Biochemist: The target is a helix-turn-helix transcriptional regulator from Vibrio: MSISAKRIKEARMRLGLTQSALGKLLGLNESAASSRINHYEKARHCPPFEFMEKLSRESNTPISCFYESDDTLVEIIQIVHNLPHSKKELILSVLLELNEREKEQKNSNEI

The starting binder is a nanobody: QVQLVESGGGLVQAGGSLRLSCAASESTDSIYFMGWFRQAPGPEREFVATIKWDLGTKYYRNSVKGRFTISRDNAKNTVYLQMNNMKPEDTAVYYCAAERLSSSSGEGDFDYWGQGTQVTVSS

Predicted starting complex, target first:
């Protein structure tokens, strides 16, 4: 399964939309909206990057998330994306501290 | 092949509550999404709520947020929909639906569908 196909479906679920409604939101022809979205979500067609950019904006989802295979990392990125810059800086400092502790613990266990 | 069996539908007064259940016939280990759609008179089934199975992330149609709660019991391979403060517009046939991680074909939104259970909200 294409990573982007999986992530498109997740973004549609976050928006609470049917395949038809998503296609209309993204400017697809009304008569083809449902089938075009279904084909992207089933990985039958590779969507053009312009489609992914619009979906990213409309779903408030960083474009990188659509190409990330790690489900936990996607969830982390989405939560952090919606935070003010000051909170992102705080999260980064916490993550840097955790990373240093993990390095120290790993070195200790390898002894 | 997953078989889905819904229960808990029926008649309820406006403002009332119902709880739907959907049991899967086999282990849900390979399930990607499991949840609920509904169909009133019209061309297609409406999304209501789903759970993404790996992390338990819950998704809702905007019109039901705050009134409906989806939940699961992994030990029973079952998903639930608690429907509170129900409105006449919630009247529909409610379908349980599931999608596997490996799905790459098919014309439908989800891979597997239950037979549906009628929910009617009287004013």
């Amino acid at each position: 399964m294409s990573i982007s196909a999986k992530r498109i479906k997740e973004a549609r679920m976050r928006l609470g939309l049917t395949q038809s409604a998503l296609g209309k939101l993204l400017g697809l022809n009304e008569s083809a909206a449902s089938s075009r979205i279904n084909h992207y979500e089933k990985a039958r067609h590779c969507p053009p990057f312009e489609f992914m950019e619009k979906l990213s904006r409309e779903s408030n989802t960083p474009i990188s998330c659509f190409y990330e295979s790690d489900d936990t990392l996607v969830e982390i990125i989405q939560i952090v994306h919606n935070l003010p810059h000051s909170k992102k800086e705080l999260i980064l400092s916490v993550l840097l501290e955790l990373n240093e502790r993990e390095k120290e613990q790993k070195n200790s266990n390898e002894i | 092949q997953v078989q889905l069996v819904e229960s808990g539908g029926g008649l309820v007064q406006a403002g009332g509550s119902l709880r739907l259940s959907c049991a899967a016939s086999e282990s849900t280990d390979s399930i990607y999404f499991m949840g609920w759609f509904r169909q009133a008179p019209g061309p297609e089934r409406e999304f209501v709520a789903t759970i993404k199975w790996d992390l338990g992330t819950k998704y809702y149609r905007n019109s039901v947020k705050g009134r409906f709660t989806i939940s699961r019991d992994n030990a029973k391979n079952t998903v639930y929909l608690q429907m509170n403060n129900m409105k006449p517009e919630d009247t529909a046939v409610y379908y349980c639906a599931a999608e596997r991680l490996s799905s790459s074909s098919g014309e439908g939104d989800f891979d597997y569908w239950g037979q549906g259970t009628q929910v009617t909200v009287s004013s």

Where do they meet?

Structural biologist: Mostly along the target's helix carrying Lys6, Lys9, Glu10, Arg12 and Met13. Basic Lys42 and Arg44 lie toward the nanobody's CDR3 loop, and acidic Asp71 and Glu75 toward CDR2. Numbering is sequential along each chain, with no antibody scheme. Every structure and outcome here is computed, not measured.

Biochemist: The starting design is our baseline. What happens with Lys52 to Thr in CDR2 and Phe110 to Tyr in CDR3?

Structural biologist: The pair ranks far worse, with no reliable pose. Lys52 formed salt bridges with the target's Glu10 and Asp71, which neutral threonine cannot do. Phe110 rested against target Lys9 and Met13, where an added hydroxyl might fit poorly. Either swap could be responsible.

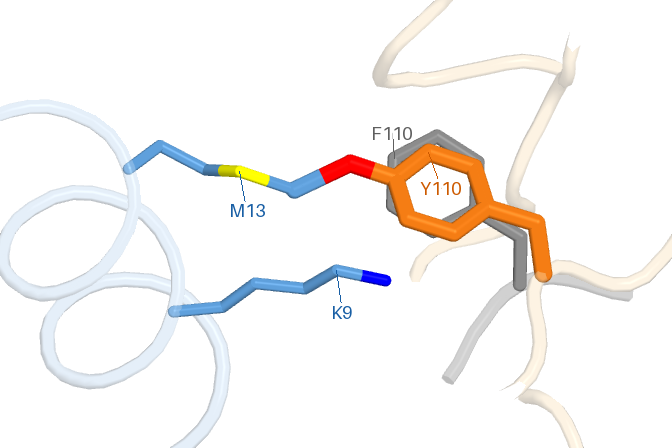
Phe110 to Tyr beside Lys9 and Met13, with the old side chain gray, the new one orange and target residues blue. Here and below, any dashes link polar atoms that lie close in one sampled model; the discussion ignores those that don't recur across predictions.

Biochemist: And Phe33 to Asn in CDR1, with Ser105 to Gly in CDR3?

Structural biologist: The predicted effect is strongly negative, and no dependable complex emerges. Phe33 covered the target's Lys9, Glu10 and Met13, whereas Ser105 only grazed Lys42 and Arg44. Polar asparagine may be a poor cover there, though glycine could also loosen CDR3.

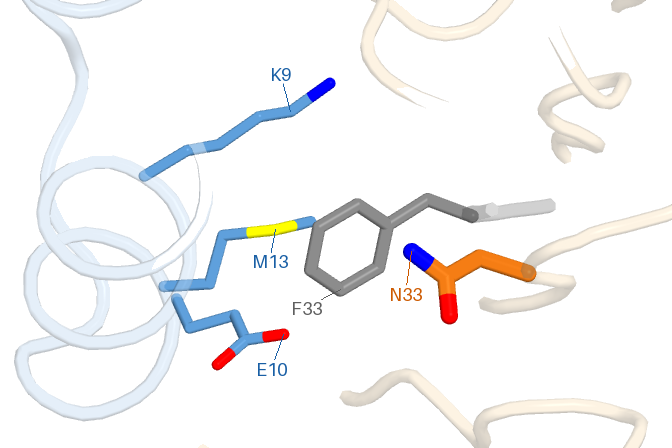
Phe33 to Asn, with target Lys9, Glu10 and Met13.

Biochemist: What about Phe33 to Leu alone?

Structural biologist: That ranks better and becomes the baseline. Leucine keeps the packing against target Lys9 but not Glu10 or Met13 in this model, and the binder's Phe110 loses Lys9. Those losses don't explain a gain; perhaps a smaller hydrophobic side chain sits more comfortably against the helix.

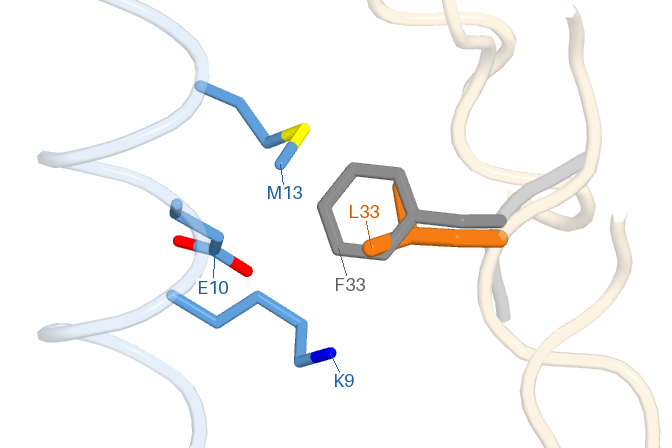
Phe33 to Leu, with target Lys9, Glu10 and Met13.

Biochemist: Take Asp54 to Ser in CDR2 and Gly106 to Leu in CDR3.

Structural biologist: Together they are predicted to improve binding, so both enter the baseline. Asp54 had no stable contact, while serine hydrogen-bonds to the target's Asp71, plausibly a more welcome neighbour than another acid. Leu106 gives up glycine's backbone hydrogen bond to target Asn38 and just brushes Asn38 and Arg44. Neither swap can be credited alone.

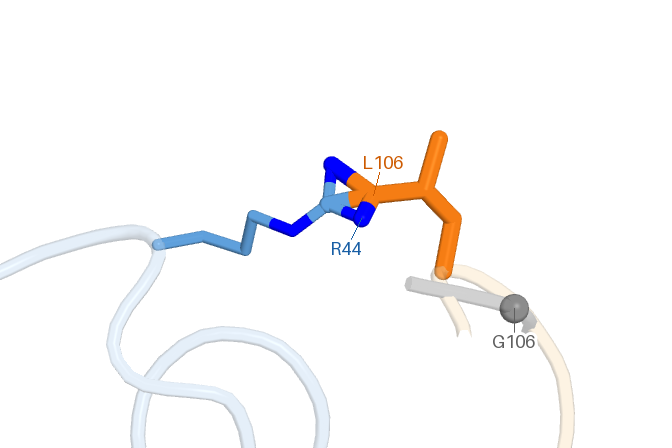
Gly106 to Leu, with target Arg44.

Biochemist: How does Asp109 to Gly in CDR3 fare?

Structural biologist: It ranks worse. The aspartate formed salt bridges with target Lys9 and Arg12, lay against Gln19, and hydrogen-bonded through its backbone to Lys9 and Lys42. Glycine retains only the backbone bond to Lys9. The nanobody shifts, and its Tyr32 loses a hydrogen bond to target Lys6, suggesting the acid helps anchor the pose.

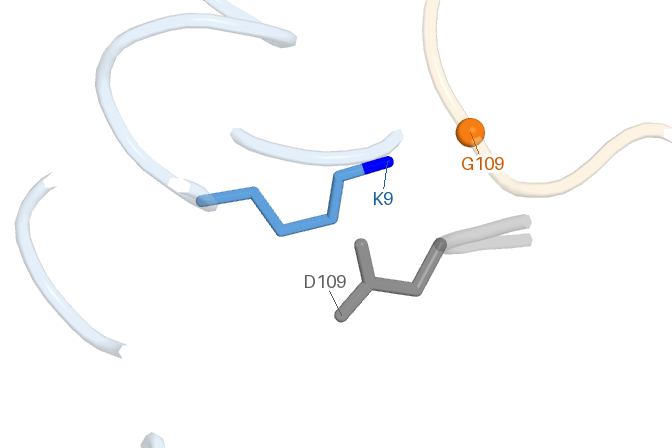
Asp109 to Gly, with target Lys9.

Biochemist: And Tyr59 to Leu in CDR2?

Structural biologist: That is predicted to impair binding severely, leaving no trustworthy pose. Tyr59 lay against the target's Met13 and Arg14. A flat ring can cover both a methionine and an arginine's long side chain, and shorter, branched leucine probably cannot.

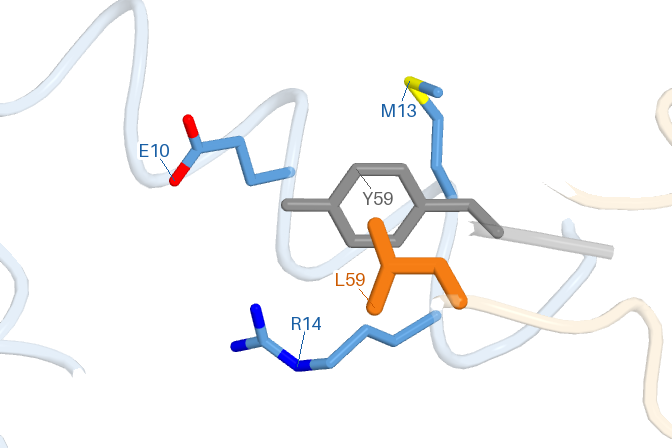
Tyr59 to Leu, with target Glu10, Met13 and Arg14.

Biochemist: Suppose we combine Leu33 to Arg with Asp109 to Asn.

Structural biologist: This ranks far worse, and the binder cannot be placed with confidence. In the baseline model, Leu33 touches target Lys9 and Met13, so arginine would bring positive charge beside a lysine. Asparagine removes the charge that paired with Lys9 and Arg12. Both look unfavorable, but their shares are unknown.

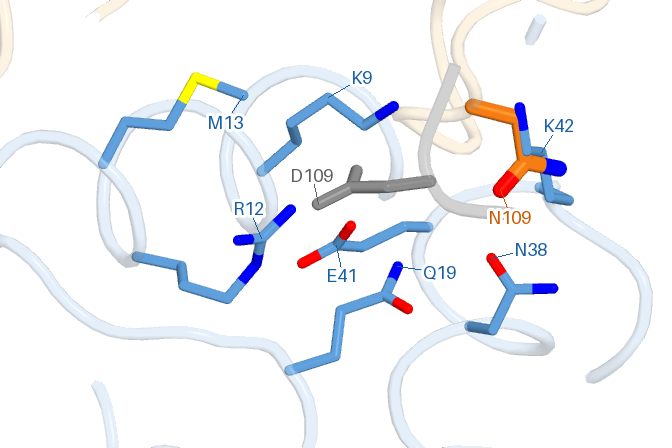
Asp109 to Asn, with target residues including Lys9, Arg12 and Gln19.

Biochemist: What does Tyr32 to Leu do in CDR1?

Structural biologist: Its predicted effect is strongly negative, with no convincing pose. Tyr32 packed against the target's Lys6 and Glu10, and hydrogen-bonded to Glu10 and the Lys6 backbone. Leucine stays hydrophobic but lacks both ring and hydroxyl, so greasiness alone seems insufficient.

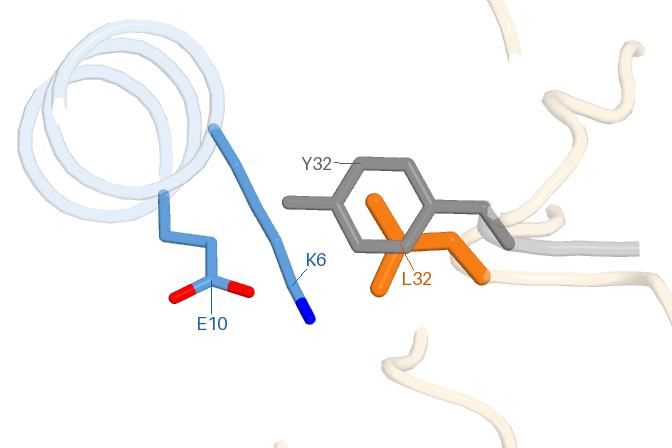
Tyr32 to Leu, with target Lys6 and Glu10.

Biochemist: And Tyr32 to Ser?

Structural biologist: That also ranks far worse and yields no reliable complex. Serine has a hydroxyl, but probably too little reach or surface to span target Lys6 and Glu10. Tyrosine apparently serves by combining packing with hydrogen bonding.

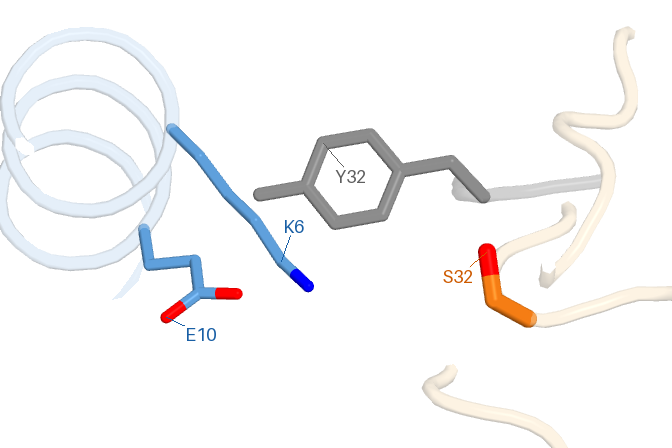
Tyr32 to Ser, with target Lys6 and Glu10.

Biochemist: How about Leu106 to Arg?

Structural biologist: The predicted effect is neutral, so leucine stays. It only skimmed target Asn38 and Arg44, and arginine finds no lasting partner, although the binder's Leu101 gains a backbone hydrogen bond to Lys6. Side-chain identity seems to matter little here.

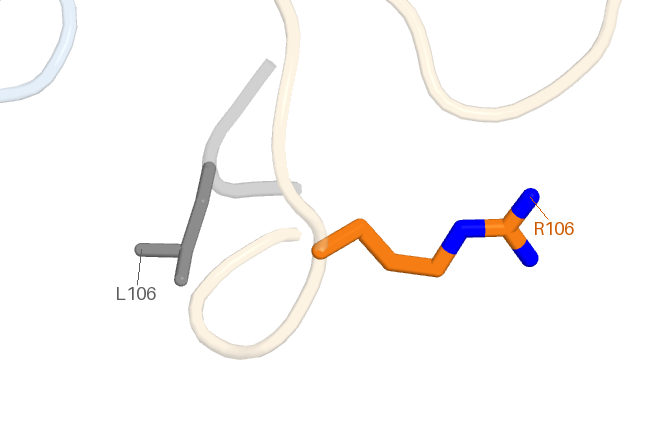
Leu106 to Arg, with no target residue close enough to draw.

Biochemist: What of Asp109 to Glu?

Structural biologist: It is predicted to improve binding and joins the baseline. Glutamate keeps the salt bridge to target Arg12, the Gln19 packing and the backbone bond to Lys9, and remains near acidic Glu41. It loses the Lys9 salt bridge and the backbone bond to Lys42. Elsewhere, the binder's Tyr59 gains packing on Glu10, and its Asn62 on Gly16. The longer acid may let the nanobody settle better while still reaching Arg12.

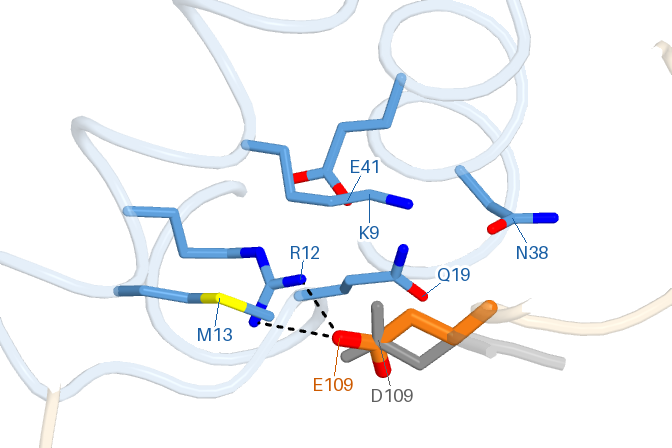
Asp109 to Glu, with target residues including Lys9, Arg12, Gln19 and Glu41.

Biochemist: Consider Glu99 to Arg with Ser103 to Phe, both in CDR3.

Structural biologist: They rank far worse, with no credible pose. Glu99 bridged the target's Lys9 and Lys42, so reversing its charge would turn attraction into repulsion. That is the likelier cause, but Ser103 was just touching Lys42, and a bulky ring there could contribute.

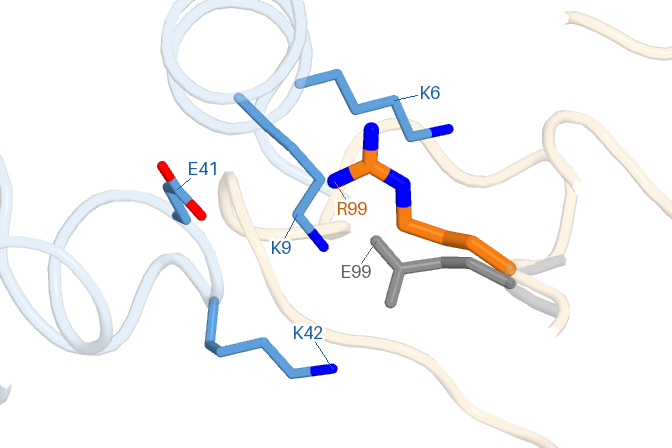
Glu99 to Arg, with target Lys6, Lys9, Glu41 and Lys42.

Biochemist: And Ser102 to Asp, in the same loop?

Structural biologist: Predicted binding is essentially unchanged, and the baseline stands. Neither residue holds a contact with the target, though the binder's Gly108 picks up a backbone hydrogen bond to Lys42. Extra negative charge seems to offer little without a partner.

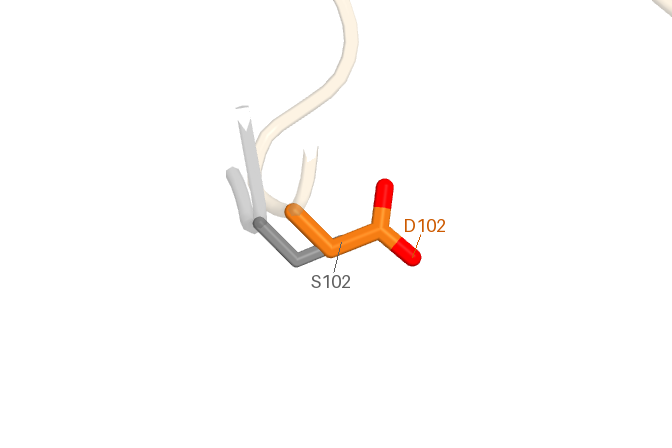
Ser102 to Asp, with no target residue close enough to draw.

Biochemist: What comes of Lys58 to Thr in CDR2?

Structural biologist: It ranks about the same and is not kept. Neither lysine nor threonine engages the target consistently, which probably explains why this charge is dispensable.

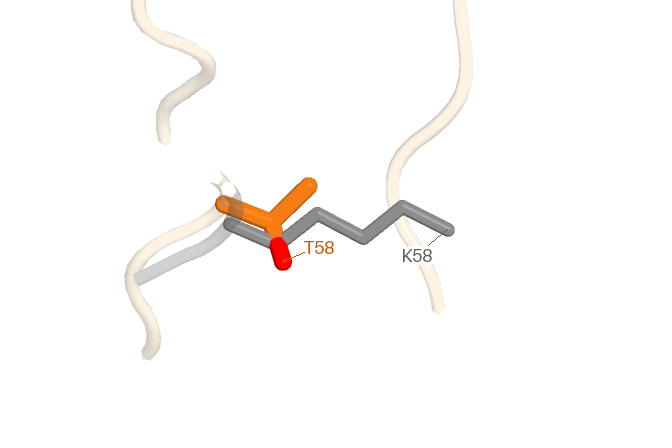
Lys58 to Thr, with no target residue close enough to draw.

Biochemist: Take Ser103 to Arg and Ser104 to Gly in CDR3.

Structural biologist: The predicted effect is heavily negative. Both serines grazed target Lys42, and Ser104 also Met1; in a shifted pose, their replacements graze Ser69 instead. The binder's Tyr32 loses its bond to Lys6, and Leu33 its packing on Lys9. Charge repulsion or a more flexible loop could be responsible, but such faint original contacts don't settle it.

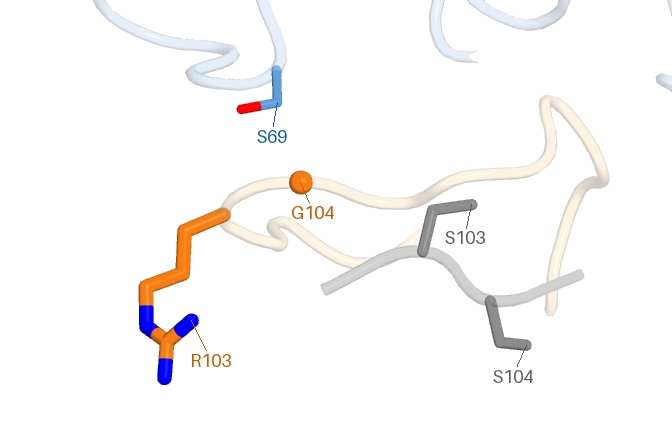
Ser103 to Arg and Ser104 to Gly, with target Ser69.

Biochemist: How does Tyr32 to Arg come out?

Structural biologist: It is predicted to impair binding greatly. Arginine forms a salt bridge with target Glu10 and still packs on Lys6, but loses the hydrogen bond to the Lys6 backbone and sits near positive Lys6, Arg7 and Lys9. The binder's Lys52 and Ser54 also lose their bonds to Asp71. Like leucine and serine, it apparently cannot reproduce tyrosine's uncharged, hydrogen-bonding ring.

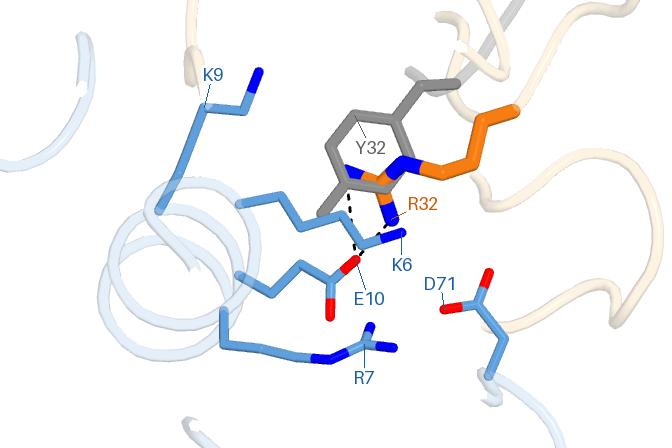
Tyr32 to Arg, with target Lys6, Arg7, Lys9, Glu10 and Asp71.

Biochemist: And Arg100 to His with Glu107 to Ala in CDR3?

Structural biologist: That combination ranks worse. Position 100 has no persistent target contact either way. Glu107 formed a salt bridge with target Arg44, whereas alanine merely brushes Glu41. The lost bridge is the simplest explanation, though histidine might alter the loop's shape.

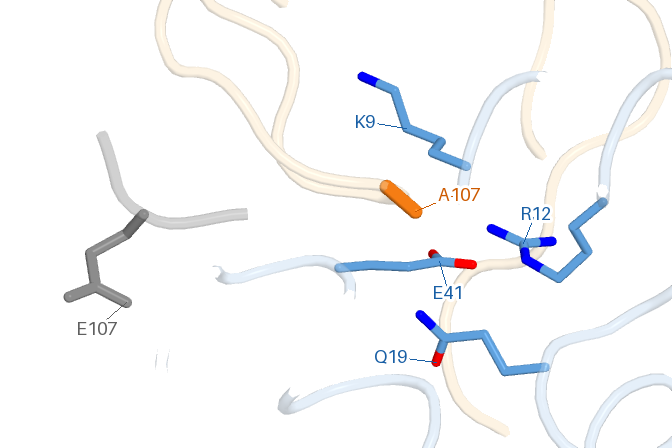
Glu107 to Ala, with target Lys9, Arg12, Gln19 and Glu41.

Biochemist: What about Leu101 to Ile, also in CDR3?

Structural biologist: The predicted effect is negligible, so leucine remains. Its backbone hydrogen bond to target Lys6 disappears, while the binder's Lys52 gains packing on Asp71. That backbone bond may be of minor importance.

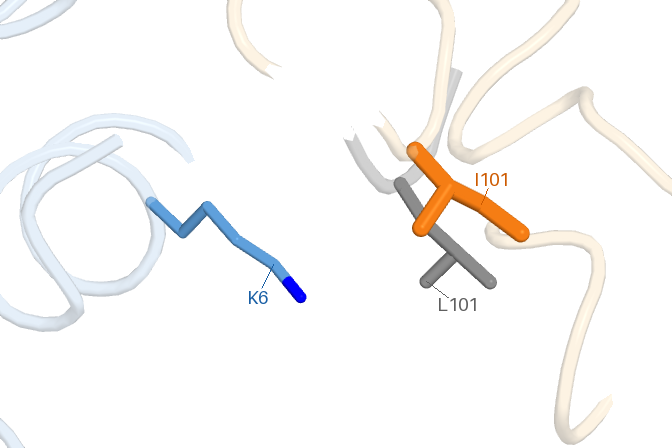
Leu101 to Ile, with target Lys6.

Biochemist: And Leu55 to Glu in CDR2?

Structural biologist: It ranks far worse. Leu55 lay against the target's Asp71, and glutamate keeps no stable contact, presumably repelled by that acid. The pose moves, costing the binder Ser54's hydrogen bond to Asp71, Lys52's packing on Glu10 and Phe110's on Met13.

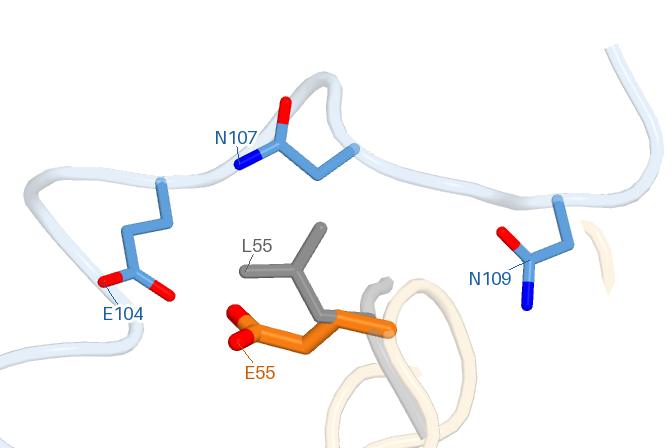
Leu55 to Glu, with target Glu104, Asn107 and Asn109.

Biochemist: Which design ranks best overall?

Structural biologist: The baseline carrying Phe33 to Leu, Asp54 to Ser, Gly106 to Leu and Asp109 to Glu. It ranks far better than the start, though its predicted interface is only moderately confident. Its sequence is: QVQLVESGGGLVQAGGSLRLSCAASESTDSIYLMGWFRQAPGPEREFVATIKWSLGTKYYRNSVKGRFTISRDNAKNTVYLQMNNMKPEDTAVYYCAAERLSSSSLEGEFDYWGQGTQVTVSS

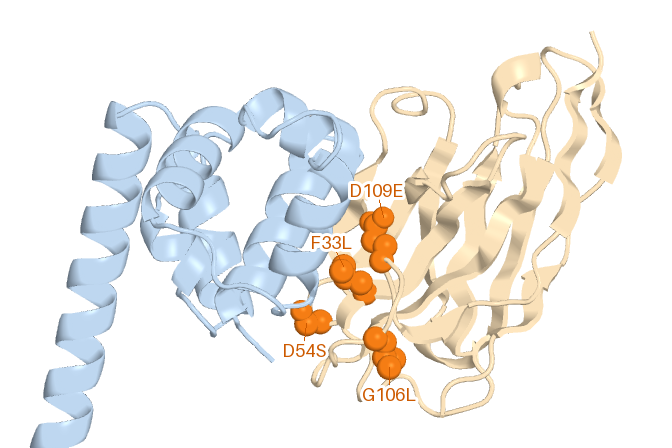
The final complex, with the target pale blue, the binder pale orange and side chains that differ from the start as orange spheres.

Biochemist: So what does this target want from a binder?

Structural biologist: The predictions favor a well-fitted cover for its helix. The binder's Tyr32 spans target Lys6 and Glu10, and Tyr59 lies over Glu10, Met13 and Arg14; neither tolerated the replacements tried. Leucine at 33 is preferred to phenylalanine, and joins Phe47, Thr50 and Phe110 around Met13.

Around that core, they favor matched charges. CDR3 supplies acids: Glu99 for target Lys9 and Lys42, Glu107 for Arg44, Asp111 for Lys42, and glutamate rather than aspartate at 109 for Arg12. CDR2 meets acidic Asp71 with positive Lys52 and uncharged Ser54 and Leu55. The evidence for 52, 54, 99 and 107 comes from paired swaps, and Phe47, Thr50 and Asp111 were never varied.

Binder positions 58, 101, 102 and 106 tolerated individual swaps without gain. The predictions argue against losing either tyrosine, removing the acid at 109, placing an acid beside target Asp71, or bringing arginine up against the target's cluster of basic residues.